# Antibody Fv variants against an Enterococcus 4'-phosphopantetheinyl transferase domain-containing protein

Target sequence: MLHQVINILKEQTGIETTEKDWGFESVTAEREELDPAIIQISKTELPSLVMTHLFVYVDQELGKDYVVYFLTDINSEHEFTRGLLIEGKLQWDLNGGSHD

Starting Fv, heavy (HC) and light (LC) chains, each numbered sequentially: VH: DVQLQESGPSLVKPSQTLSLTCSVTGDTKGDFEWSWIRKFPGNRLEYMGYVYGNIAKGYNPSLKSRISITRDTSKNQYYLDLNSVTTEDTATYYCANLYNFYWGQGTLVTVSA VL: DIVLTQSPATLSVTPGNSVSLSCRASQSISSALHWYQQKSHESPRLLIKYASTLDSGIPSRFRGRGRGTRFRLSINSVETEDFGMYFCQQARTSRRTFGGGTKLEIK

The two are predicted to dock like this:
Amino acid sequence: MLHQVINILKEQTGIETTEKDWGFESVTAEREELDPAIIQISKTELPSLVMTHLFVYVDQELGKDYVVYFLTDINSEHEFTRGLLIEGKLQWDLNGGSHD
Amino acid sequence: DVQLQESGPSLVKPSQTLSLTCSVTGDTKGDFEWSWIRKFPGNRLEYMGYVYGNIAKGYNPSLKSRISITRDTSKNQYYLDLNSVTTEDTATYYCANLYNFYWGQGTLVTVSA
Amino acid sequence: DIVLTQSPATLSVTPGNSVSLSCRASQSISSALHWYQQKSHESPRLLIKYASTLDSGIPSRFRGRGRGTRFRLSINSVETEDFGMYFCQQARTSRRTFGGGTKLEIK
């Protein structure tokens, strides 16, 4: 997952990072706590509990934060959605398009 | 080298809204995770809720109808609003980034008629 | 919500003796448990992260262990500066919870 995150950031922004640059947290969240804008599907298409995987990189030179997230099933590796946030704004979604 | 500082009134009357500000300074521009926690007389800690940028927010069920946590990224500030307070809301209030383990110094709020 | 039950509520100890504090989770939280110390008029101080990892600058007399639902914090040879409140906190879910605390006091 972390190599995939490094590649996502490089492909979307041109920024190269290493494993040491990233913080990681994986926690269970209730679907009602999630912002619908980041999941791009109806919350009712999610189970009541989802696993959230958050990868955070803070670029000290640019003063920007980058978050790559994945929403998966709690009991399997099934992925519902993913995205890239720059300064908290969605830049990339499951369909690979820019999010205006 | 991140600093968090709570600010707001130290005295609030019952039935009013308690409004606090967390001001963040230092090297992080993280709009990532911000939590509010309070410590009651008798030293019990209560997690109140969080906001993760535009990804998620969640509130303690016991406070759910009364609490709002919001942000102003242009000011690097995070806000706690707690409606309809009673004397049982008297506590020291902390803002924190529990992802990176940063805590503010805390601010005592007394709810009294 | 995940409920954390700490025991005992109060623990009286003579400096130089060792103690162990308990935290039990209502469901498995794997290793997503942190321990804090809080002295009067201070913010909580992180001691142990992820059940067993000592935070930077914390004395080695503190040791955390456990996984799943049962966790313990040990303090070998308690020093006078160790008296105060101790809290466990789960981080398995985005909405965290704290235990009720253990007060460590001089006997």
């Amino acid at each position: 997952m972390l190599h995939q995150v490094i590649n996502i950031l490089k492909e979307q922004t041109g920024i190269e990072t290493t494993e040491k640059d990233w913080g990681f947290e994986s926690v269970t969240a209730e679907r009602e706590e999630l912002d619908p804008a980041i999941i791009q599907i109806s919350k009712t298409e999610l189970p009541s509990l989802v696993m959230t995987h958050l990868f955070v990189y803070v670029d000290q030179e640019l003063g920007k934060d980058y978050v790559v997230y994945f929403l998966t099933d709690i009991n399997s590796e099934h992925e519902f959605t993913r995205g890239l946030l720059i300064e908290g704004k969605l830049q990339w979604d499951l369909n690979g398009g820019s999010h205006d | 080298d991140v600093q968090l500082q709570e600010s707001g009134p130290s005295l609030v009357k019952p039935s009013q809204t308690l409004s606090l500000t967390c001001s963040v300074t230092g090297d992080t521009k993280g709009d990532f995770e911000w939590s509010w926690i309070r410590k009651f007389p008798g030293n019990r800690l209560e997690y109140m809720g969080y906001v993760y940028g535009n990804i998620a927010k969640g509130y303690n069920p016991s406070l759910k109808s009364r609490i709002s946590i919001t942000r102003d990224t242009s000011k690097n500030q995070y806000y706690l609003d707690l409606n309809s307070v009673t004397t049982e809301d008297t506590a020291t209030y902390y803002c924190a980034n529990l992802y990176n383990f940063y805590w503010g110094q805390g601010t005592l709020v007394t709810v009294s008629a | 919500d995940i409920v954390l039950t700490q025991s005992p509520a109060t623990l009286s100890v003579t400096p130089g003796n060792s103690v162990s504090l308990s935290c039990r989770a209502s469901q498995s939280i794997s290793s997503a448990l942190h321990w804090y110390q809080q002295k009067s008029h201070e913010s909580p101080r992180l001691l142990i992260k992820y059940a067993s990892t000592l935070d930077s600058g914390i004395p080695s007399r503190f040791r955390g262990r456990g996984r799943g639902t049962r966790f313990r914090l040990s303090i070998n040879s308690v020093e006078t500066e160790d008296f105060g409140m101790y809290f466990c906190q789960q981080a398995r879910t985005s909405r965290r919870t704290f235990g009720g605390g253990t007060k460590l006091e001089i006997k």

All structures and mutation effects here come from computational prediction, not measurement.

## HC Tyr52Val

HC Tyr52, in CDR-H2, rests against target Leu54. With valine in its place, the predicted effect is neutral, and the starting design remains the reference. Val52 touches target Val27 and Leu54, and HC Asn97 gains a hydrogen bond to target Glu25. A small nonpolar side chain apparently serves about as well as tyrosine.

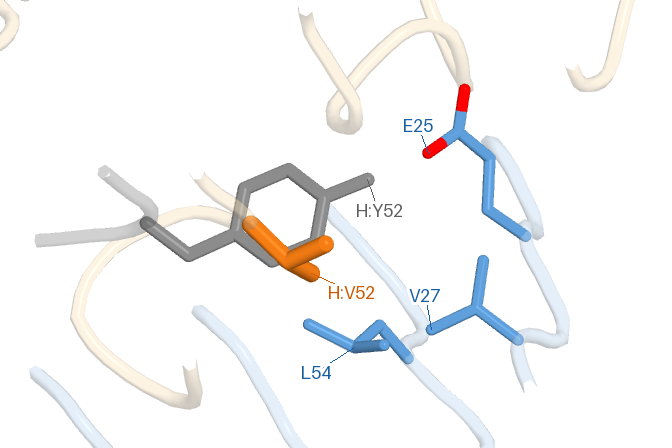
HC Tyr52Val, with the old side chain in gray, the new one in orange, and target Glu25, Val27 and Leu54 in blue. Dashes in these pictures mark polar contacts in a single prediction; only those that persist from model to model count as bonds in the text.

## HC Asp31Thr/LC Arg95Tyr

HC Asp31, in CDR-H1, grazes target Asp65, while LC Arg95, in CDR-L3, forms salt bridges with target Glu30 and Glu33. The pair leaves the prediction essentially unchanged and is not kept. Thr31 only brushes target Glu25, and Tyr95 target Glu33. New contacts from HC Phe32 to target Gly23, Phe24 and Glu25 may offset the lost salt bridges.

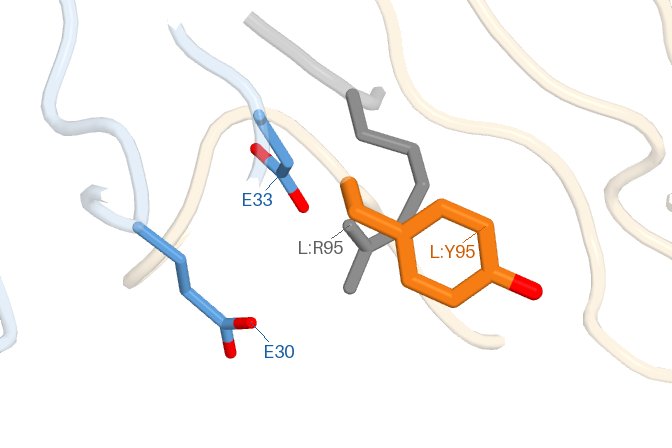
LC Arg95Tyr beside target Glu30 and Glu33.

## HC Tyr50Thr/Ala56Thr

In CDR-H2, HC Tyr50 hydrogen-bonds to target Glu33, and HC Ala56 sits against target Leu34. The predicted effect is neutral, so the reference stands. Thr50 has no stable contact, and Thr56 merely skims target Glu33 and Asp35. Compensation may come from LC Ser94 and Arg95, which add contacts with target Glu33.

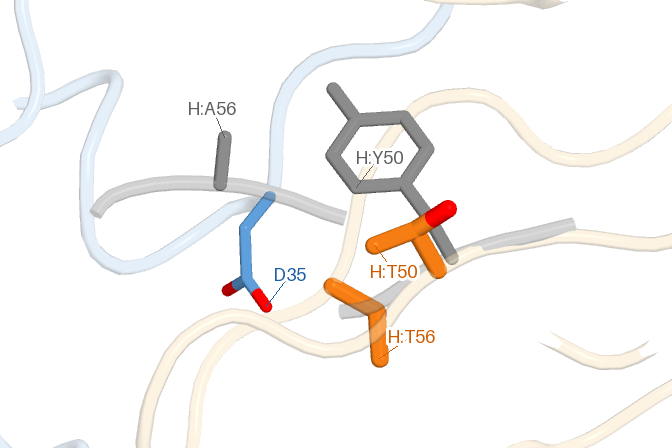
HC Tyr50Thr/Ala56Thr near target Asp35, with the old binder overlaid on the new pose.

## HC Ile55Arg/Gly58Asn

HC Ile55 lies against target Ile38 and Leu85 and shares a backbone hydrogen bond with target Asp35. HC Gly58, also in CDR-H2, lightly touches target Glu33. The predicted effect is strongly negative, and the variant is dropped. It cannot be placed reliably on the target. A charge in a hydrophobic patch, the loss of glycine's flexibility, or both could be responsible.

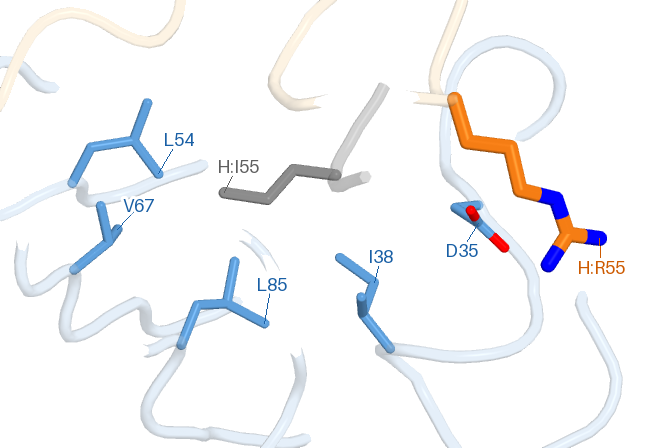
HC Ile55Arg overlaid on the earlier pose, among target Asp35, Ile38, Leu54, Val67 and Leu85.

## LC Thr93Met

LC Thr93, in CDR-L3, makes marginal contact with target Val27 and Thr28. Methionine has no appreciable predicted effect and is not retained. It reaches target Glu30 and Leu49, while HC Lys29 and Phe32 add contacts along target Trp22 to Phe24. The contacts do not explain why nothing is gained.

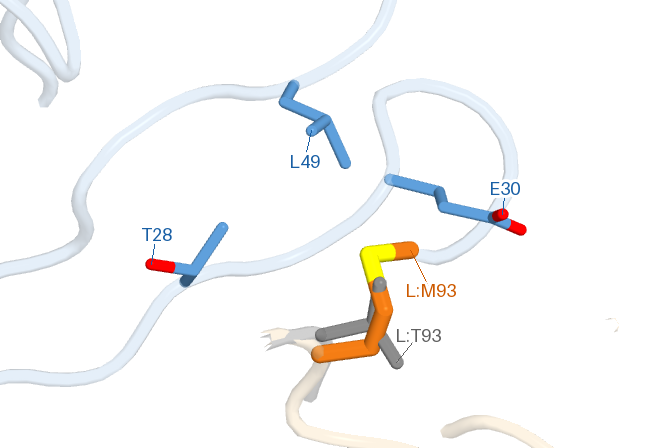
LC Thr93Met near target Thr28, Glu30 and Leu49, with the old binder overlaid on the new pose.

## HC Gly58Arg/LC Thr93Ser

Both original residues touch the target only lightly, HC Gly58 at Glu33 and LC Thr93 at Val27 and Thr28. Together the mutations have a large negative predicted effect and are discarded. No dependable pose emerges. Both variants that replace HC Gly58 end this way, suggesting a need for glycine's small size or backbone freedom, though neither isolates that position.

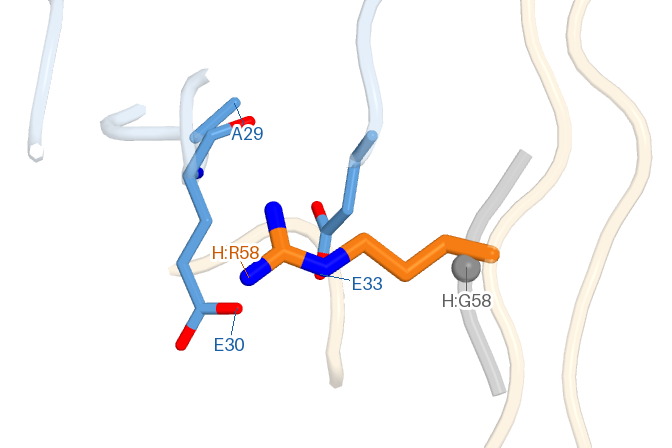
HC Gly58Arg overlaid on the earlier pose, near target Ala29, Glu30 and Glu33.

## HC Asp31Leu/Tyr52Phe

HC Asp31 sits at the edge of target Asp65, and HC Tyr52 leans on target Leu54. The predicted effect is strongly positive, and this variant becomes the reference.

Phe52 contacts target Glu25, Val27, Thr52 and Leu54, whereas Leu31 just grazes target Glu25. HC Lys29 now meets target Gly23, HC Glu33 meets target Val27, and HC Asn97 hydrogen-bonds to target Glu25. Without its hydroxyl, the ring may settle onto this largely nonpolar strand surface and cover more than valine could. Neither mutation is tested alone, so the gain belongs to the pair.

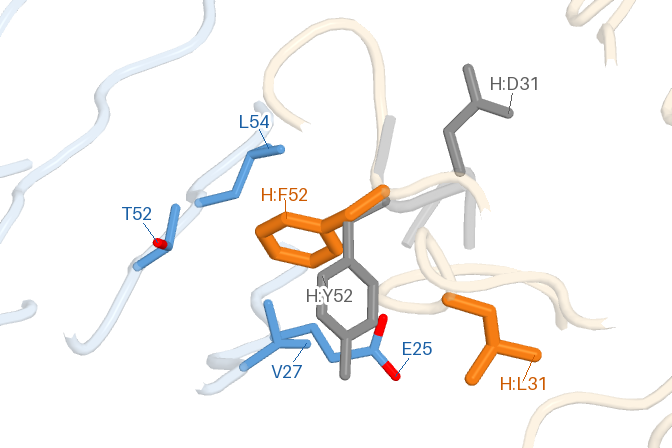
HC Asp31Leu/Tyr52Phe with target Glu25, Val27, Thr52 and Leu54, the old binder overlaid on the new pose.

## HC Ile55Tyr

In this reference, HC Ile55 touches target Ile38 and Leu54 and bonds to the backbone of target Asp35. Tyrosine brings a strongly negative predicted effect, so isoleucine stays. Tyr55 keeps those interactions and adds target Ile39, Tyr69 and Leu85, while HC Glu33 loses target Val27. The contacts alone do not explain the drop, but the bulky ring may crowd the site.

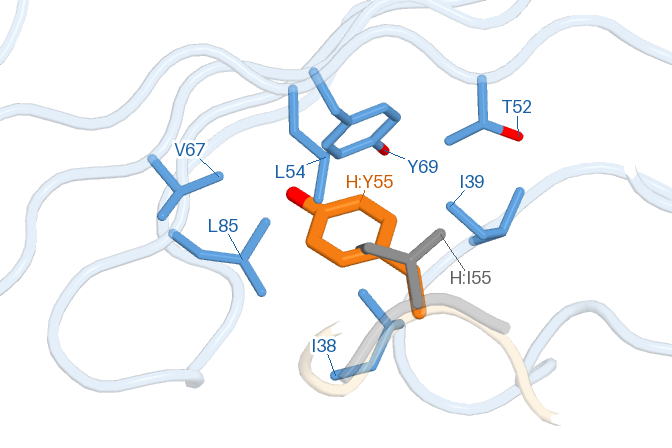
HC Ile55Tyr among target Ile38, Ile39, Leu54, Tyr69 and Leu85.

## HC Ile55Pro/Tyr99Phe

HC Ile55 occupies the patch at target Ile38 and Leu54. HC Tyr99, in CDR-H3, touches target Val27 and hydrogen-bonds to the backbone of target Thr28. The predicted effect is negative by a wide margin, leaving the reference in place.

The pose shifts. Pro55 retains the backbone bond to target Asp35, but Phe99 lacks the bond to target Thr28, and HC Lys29 and Phe32 lose theirs to target Lys20 and Glu25. Either proline's rigidity or the missing hydroxyl could drive the rearrangement.

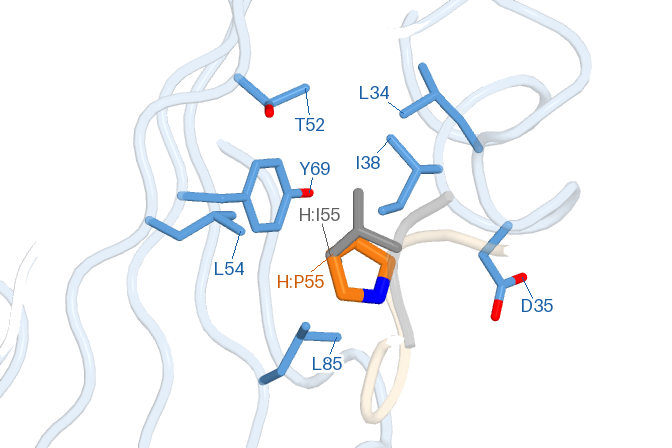
HC Ile55Pro near target Leu34, Asp35, Ile38, Leu54 and Leu85.

## HC Phe32His

HC Phe32, in CDR-H1, spans target Gly23, Phe24, Leu54 and Val56, and its backbone hydrogen-bonds to target Glu25. For histidine the predicted effect is negative, and it is not kept. His32 holds only target Leu54 and Val56, and HC Ala56 loses target Leu34. The smaller, more polar ring probably suits this hydrophobic surface less well.

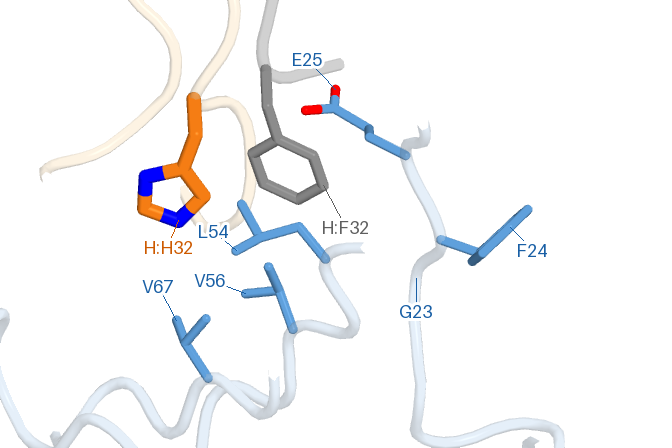
HC Phe32His facing target Gly23, Phe24, Glu25, Leu54 and Val56.

## HC Phe32Tyr

This mutation adds a hydroxyl to the HC Phe32 ring that covers target Gly23, Phe24, Leu54 and Val56. A positive predicted effect makes this variant the reference. Tyr32 preserves those contacts and the backbone bond, and also lies against target Glu25, although HC Ile55 loses target Ile38. Broader coverage of the target's strands is a plausible reason.

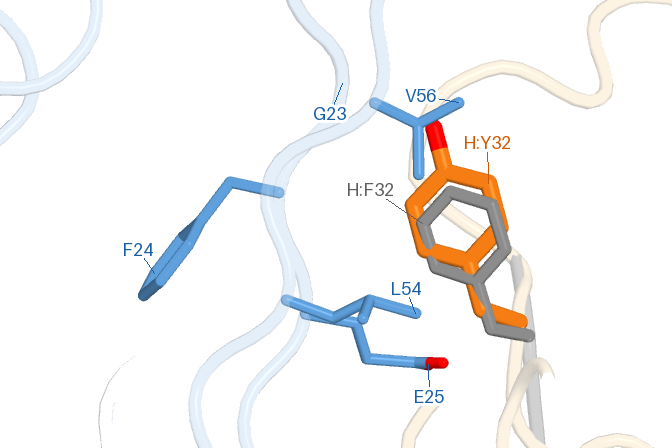
HC Phe32Tyr beside target Gly23, Phe24, Glu25, Leu54 and Val56.

## HC Tyr32Leu

HC Tyr32 covers target Gly23 to Glu25 as well as Leu54 and Val56. With leucine, the predicted effect is strongly negative, and the reference is unchanged. Leu32 keeps target Leu54, Val56 and the backbone bond to Glu25, but gives up Gly23 and Phe24. HC Lys29 also loses target Gly23. Like histidine, leucine seems too short to span the surface, though the contacts do not clearly explain its larger penalty.

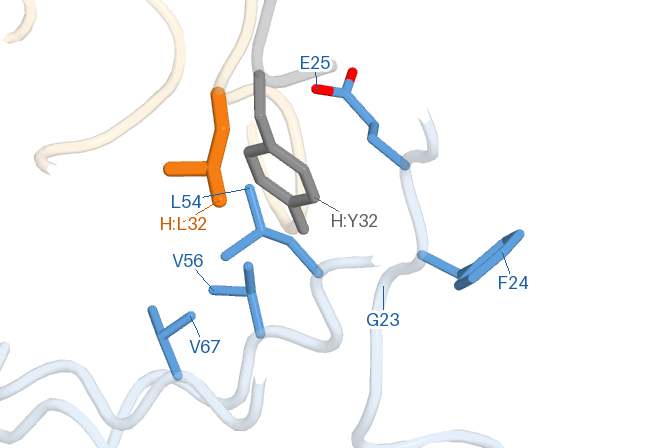
HC Tyr32Leu with target Gly23, Phe24, Glu25, Leu54 and Val56.

## HC Tyr32Leu/Gly53Tyr

HC Tyr32, spread across the target's strands, again becomes leucine. Tyrosine also replaces HC Gly53, a CDR-H2 residue that scarcely reaches target Leu54. The predicted effect is positive, and both mutations enter the reference.

Leu32 makes the same reduced contacts as before. Tyr53 nestles among target Leu54, Asp65, Val67, Leu85 and Gly88, hydrogen-bonding to Asp65 and the Gly88 backbone. HC Ile55 regains target Ile38. Since Tyr32Leu alone is strongly negative, the gain can be assigned to Gly53Tyr. Its ring likely fills a vacant hydrophobic space whose polar rim satisfies the hydroxyl.

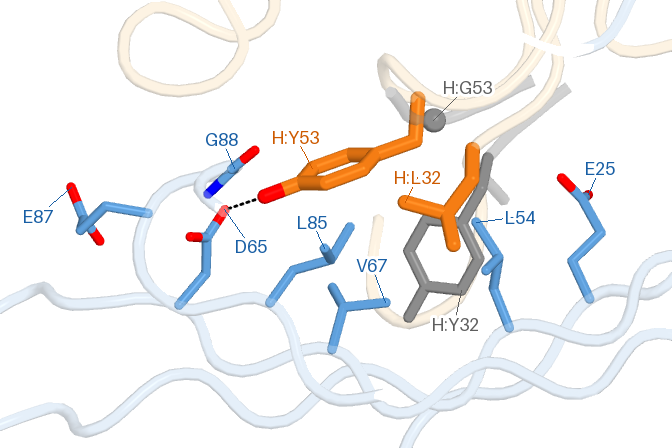
HC Tyr32Leu/Gly53Tyr among target Glu25, Leu54, Asp65, Val67, Leu85 and Gly88.

## HC Ala56Ser

HC Ala56 rests on target Leu34. Serine is neutral in the prediction and is not carried forward. It touches target Glu33 and Leu34, while LC Ser94 rearranges its hydrogen bonding with target Thr28. This position appears to tolerate a small polar side chain, in keeping with the earlier threonine.

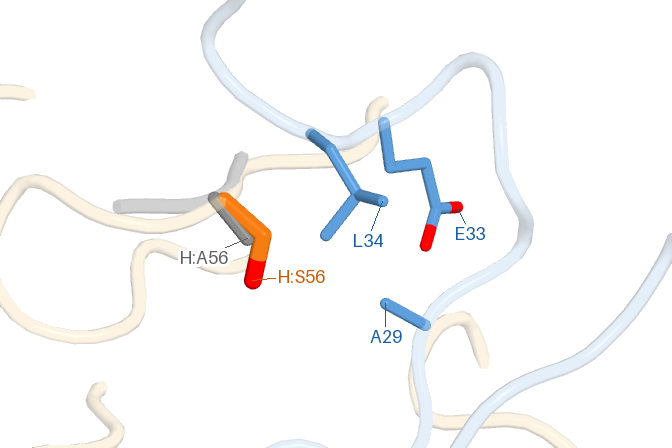
HC Ala56Ser next to target Ala29, Glu33 and Leu34.

## HC Phe52Tyr/Tyr53Gly

Both positions revert to their starting residues. HC Phe52 contacts target Glu25, Val27, Thr52 and Leu54, and HC Tyr53 fills the site between target Leu54, Asp65 and Gly88. The predicted effect is strongly negative, so the reference holds. Tyr52 touches only target Leu54, Gly53 has no lasting contact, and HC Ile55 loses target Tyr69. Emptying the Tyr53 site probably costs much, but the two reversions are not separated here.

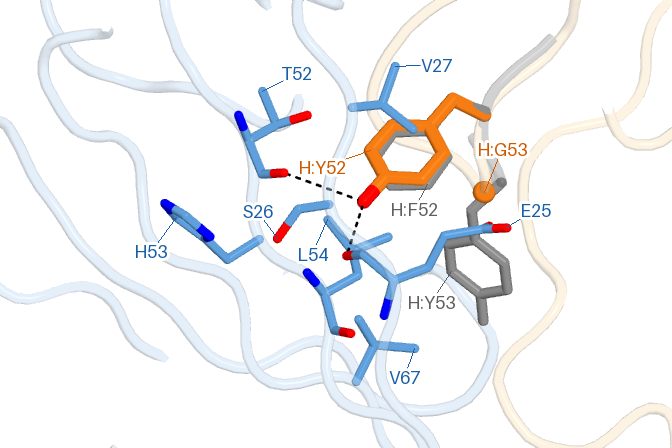
HC Phe52Tyr/Tyr53Gly near target Glu25, Val27, Thr52, Leu54 and Val67.

## HC Asp31Leu/Phe32Leu/Tyr52Phe/Gly53Tyr

The best design overall carries these four HC mutations and an unchanged LC. Relative to the start, the predicted effect is strongly positive, and the interface is modelled with confidence.

Final sequence: VH: DVQLQESGPSLVKPSQTLSLTCSVTGDTKGLLEWSWIRKFPGNRLEYMGYVFYNIAKGYNPSLKSRISITRDTSKNQYYLDLNSVTTEDTATYYCANLYNFYWGQGTLVTVSA VL: DIVLTQSPATLSVTPGNSVSLSCRASQSISSALHWYQQKSHESPRLLIKYASTLDSGIPSRFRGRGRGTRFRLSINSVETEDFGMYFCQQARTSRRTFGGGTKLEIK

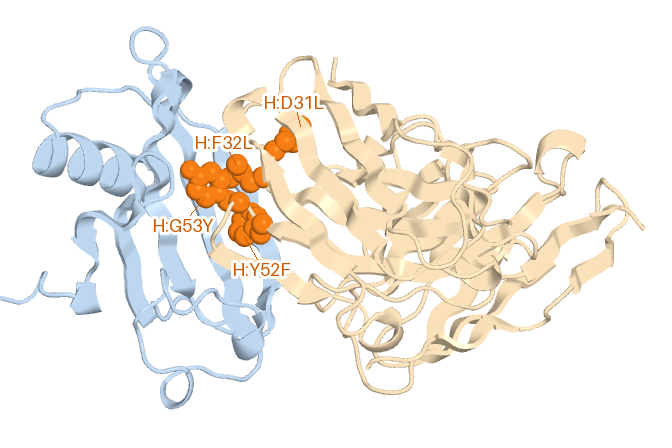
The whole final complex, with the target pale blue, the binder pale orange, and side chains that differ from the start as orange spheres.

## What this target wants from a binder

The predictions favor a hydrophobic CDR-H2 cluster around target Leu54. That means phenylalanine at HC 52, which arrives together with HC Leu31, tyrosine at HC 53 to bond with target Asp65 and Gly88, and isoleucine at HC 55. When HC 53 is glycine, they favor a large aromatic at HC 32, preferably tyrosine. Leucine is accommodated there alongside HC Tyr53, but having both tyrosines is untested.

Around this core, HC Ile55 and Lys57 bond to the target's backbone at Asp35 and Glu33, and HC Tyr99 and LC Ser94 do so at Thr28. HC Asn97 and Asn100 hydrogen-bond to target Glu25. HC 50 and 56 and LC 93 and 95 tolerate the replacements tried, even at the cost of salt bridges.

The predictions disfavor histidine at HC 32, leucine there without HC Tyr53, and tyrosine at HC 55. On evidence from paired mutations only, they also argue against arginine or proline at HC 55 and against replacing HC Gly58 or Tyr99.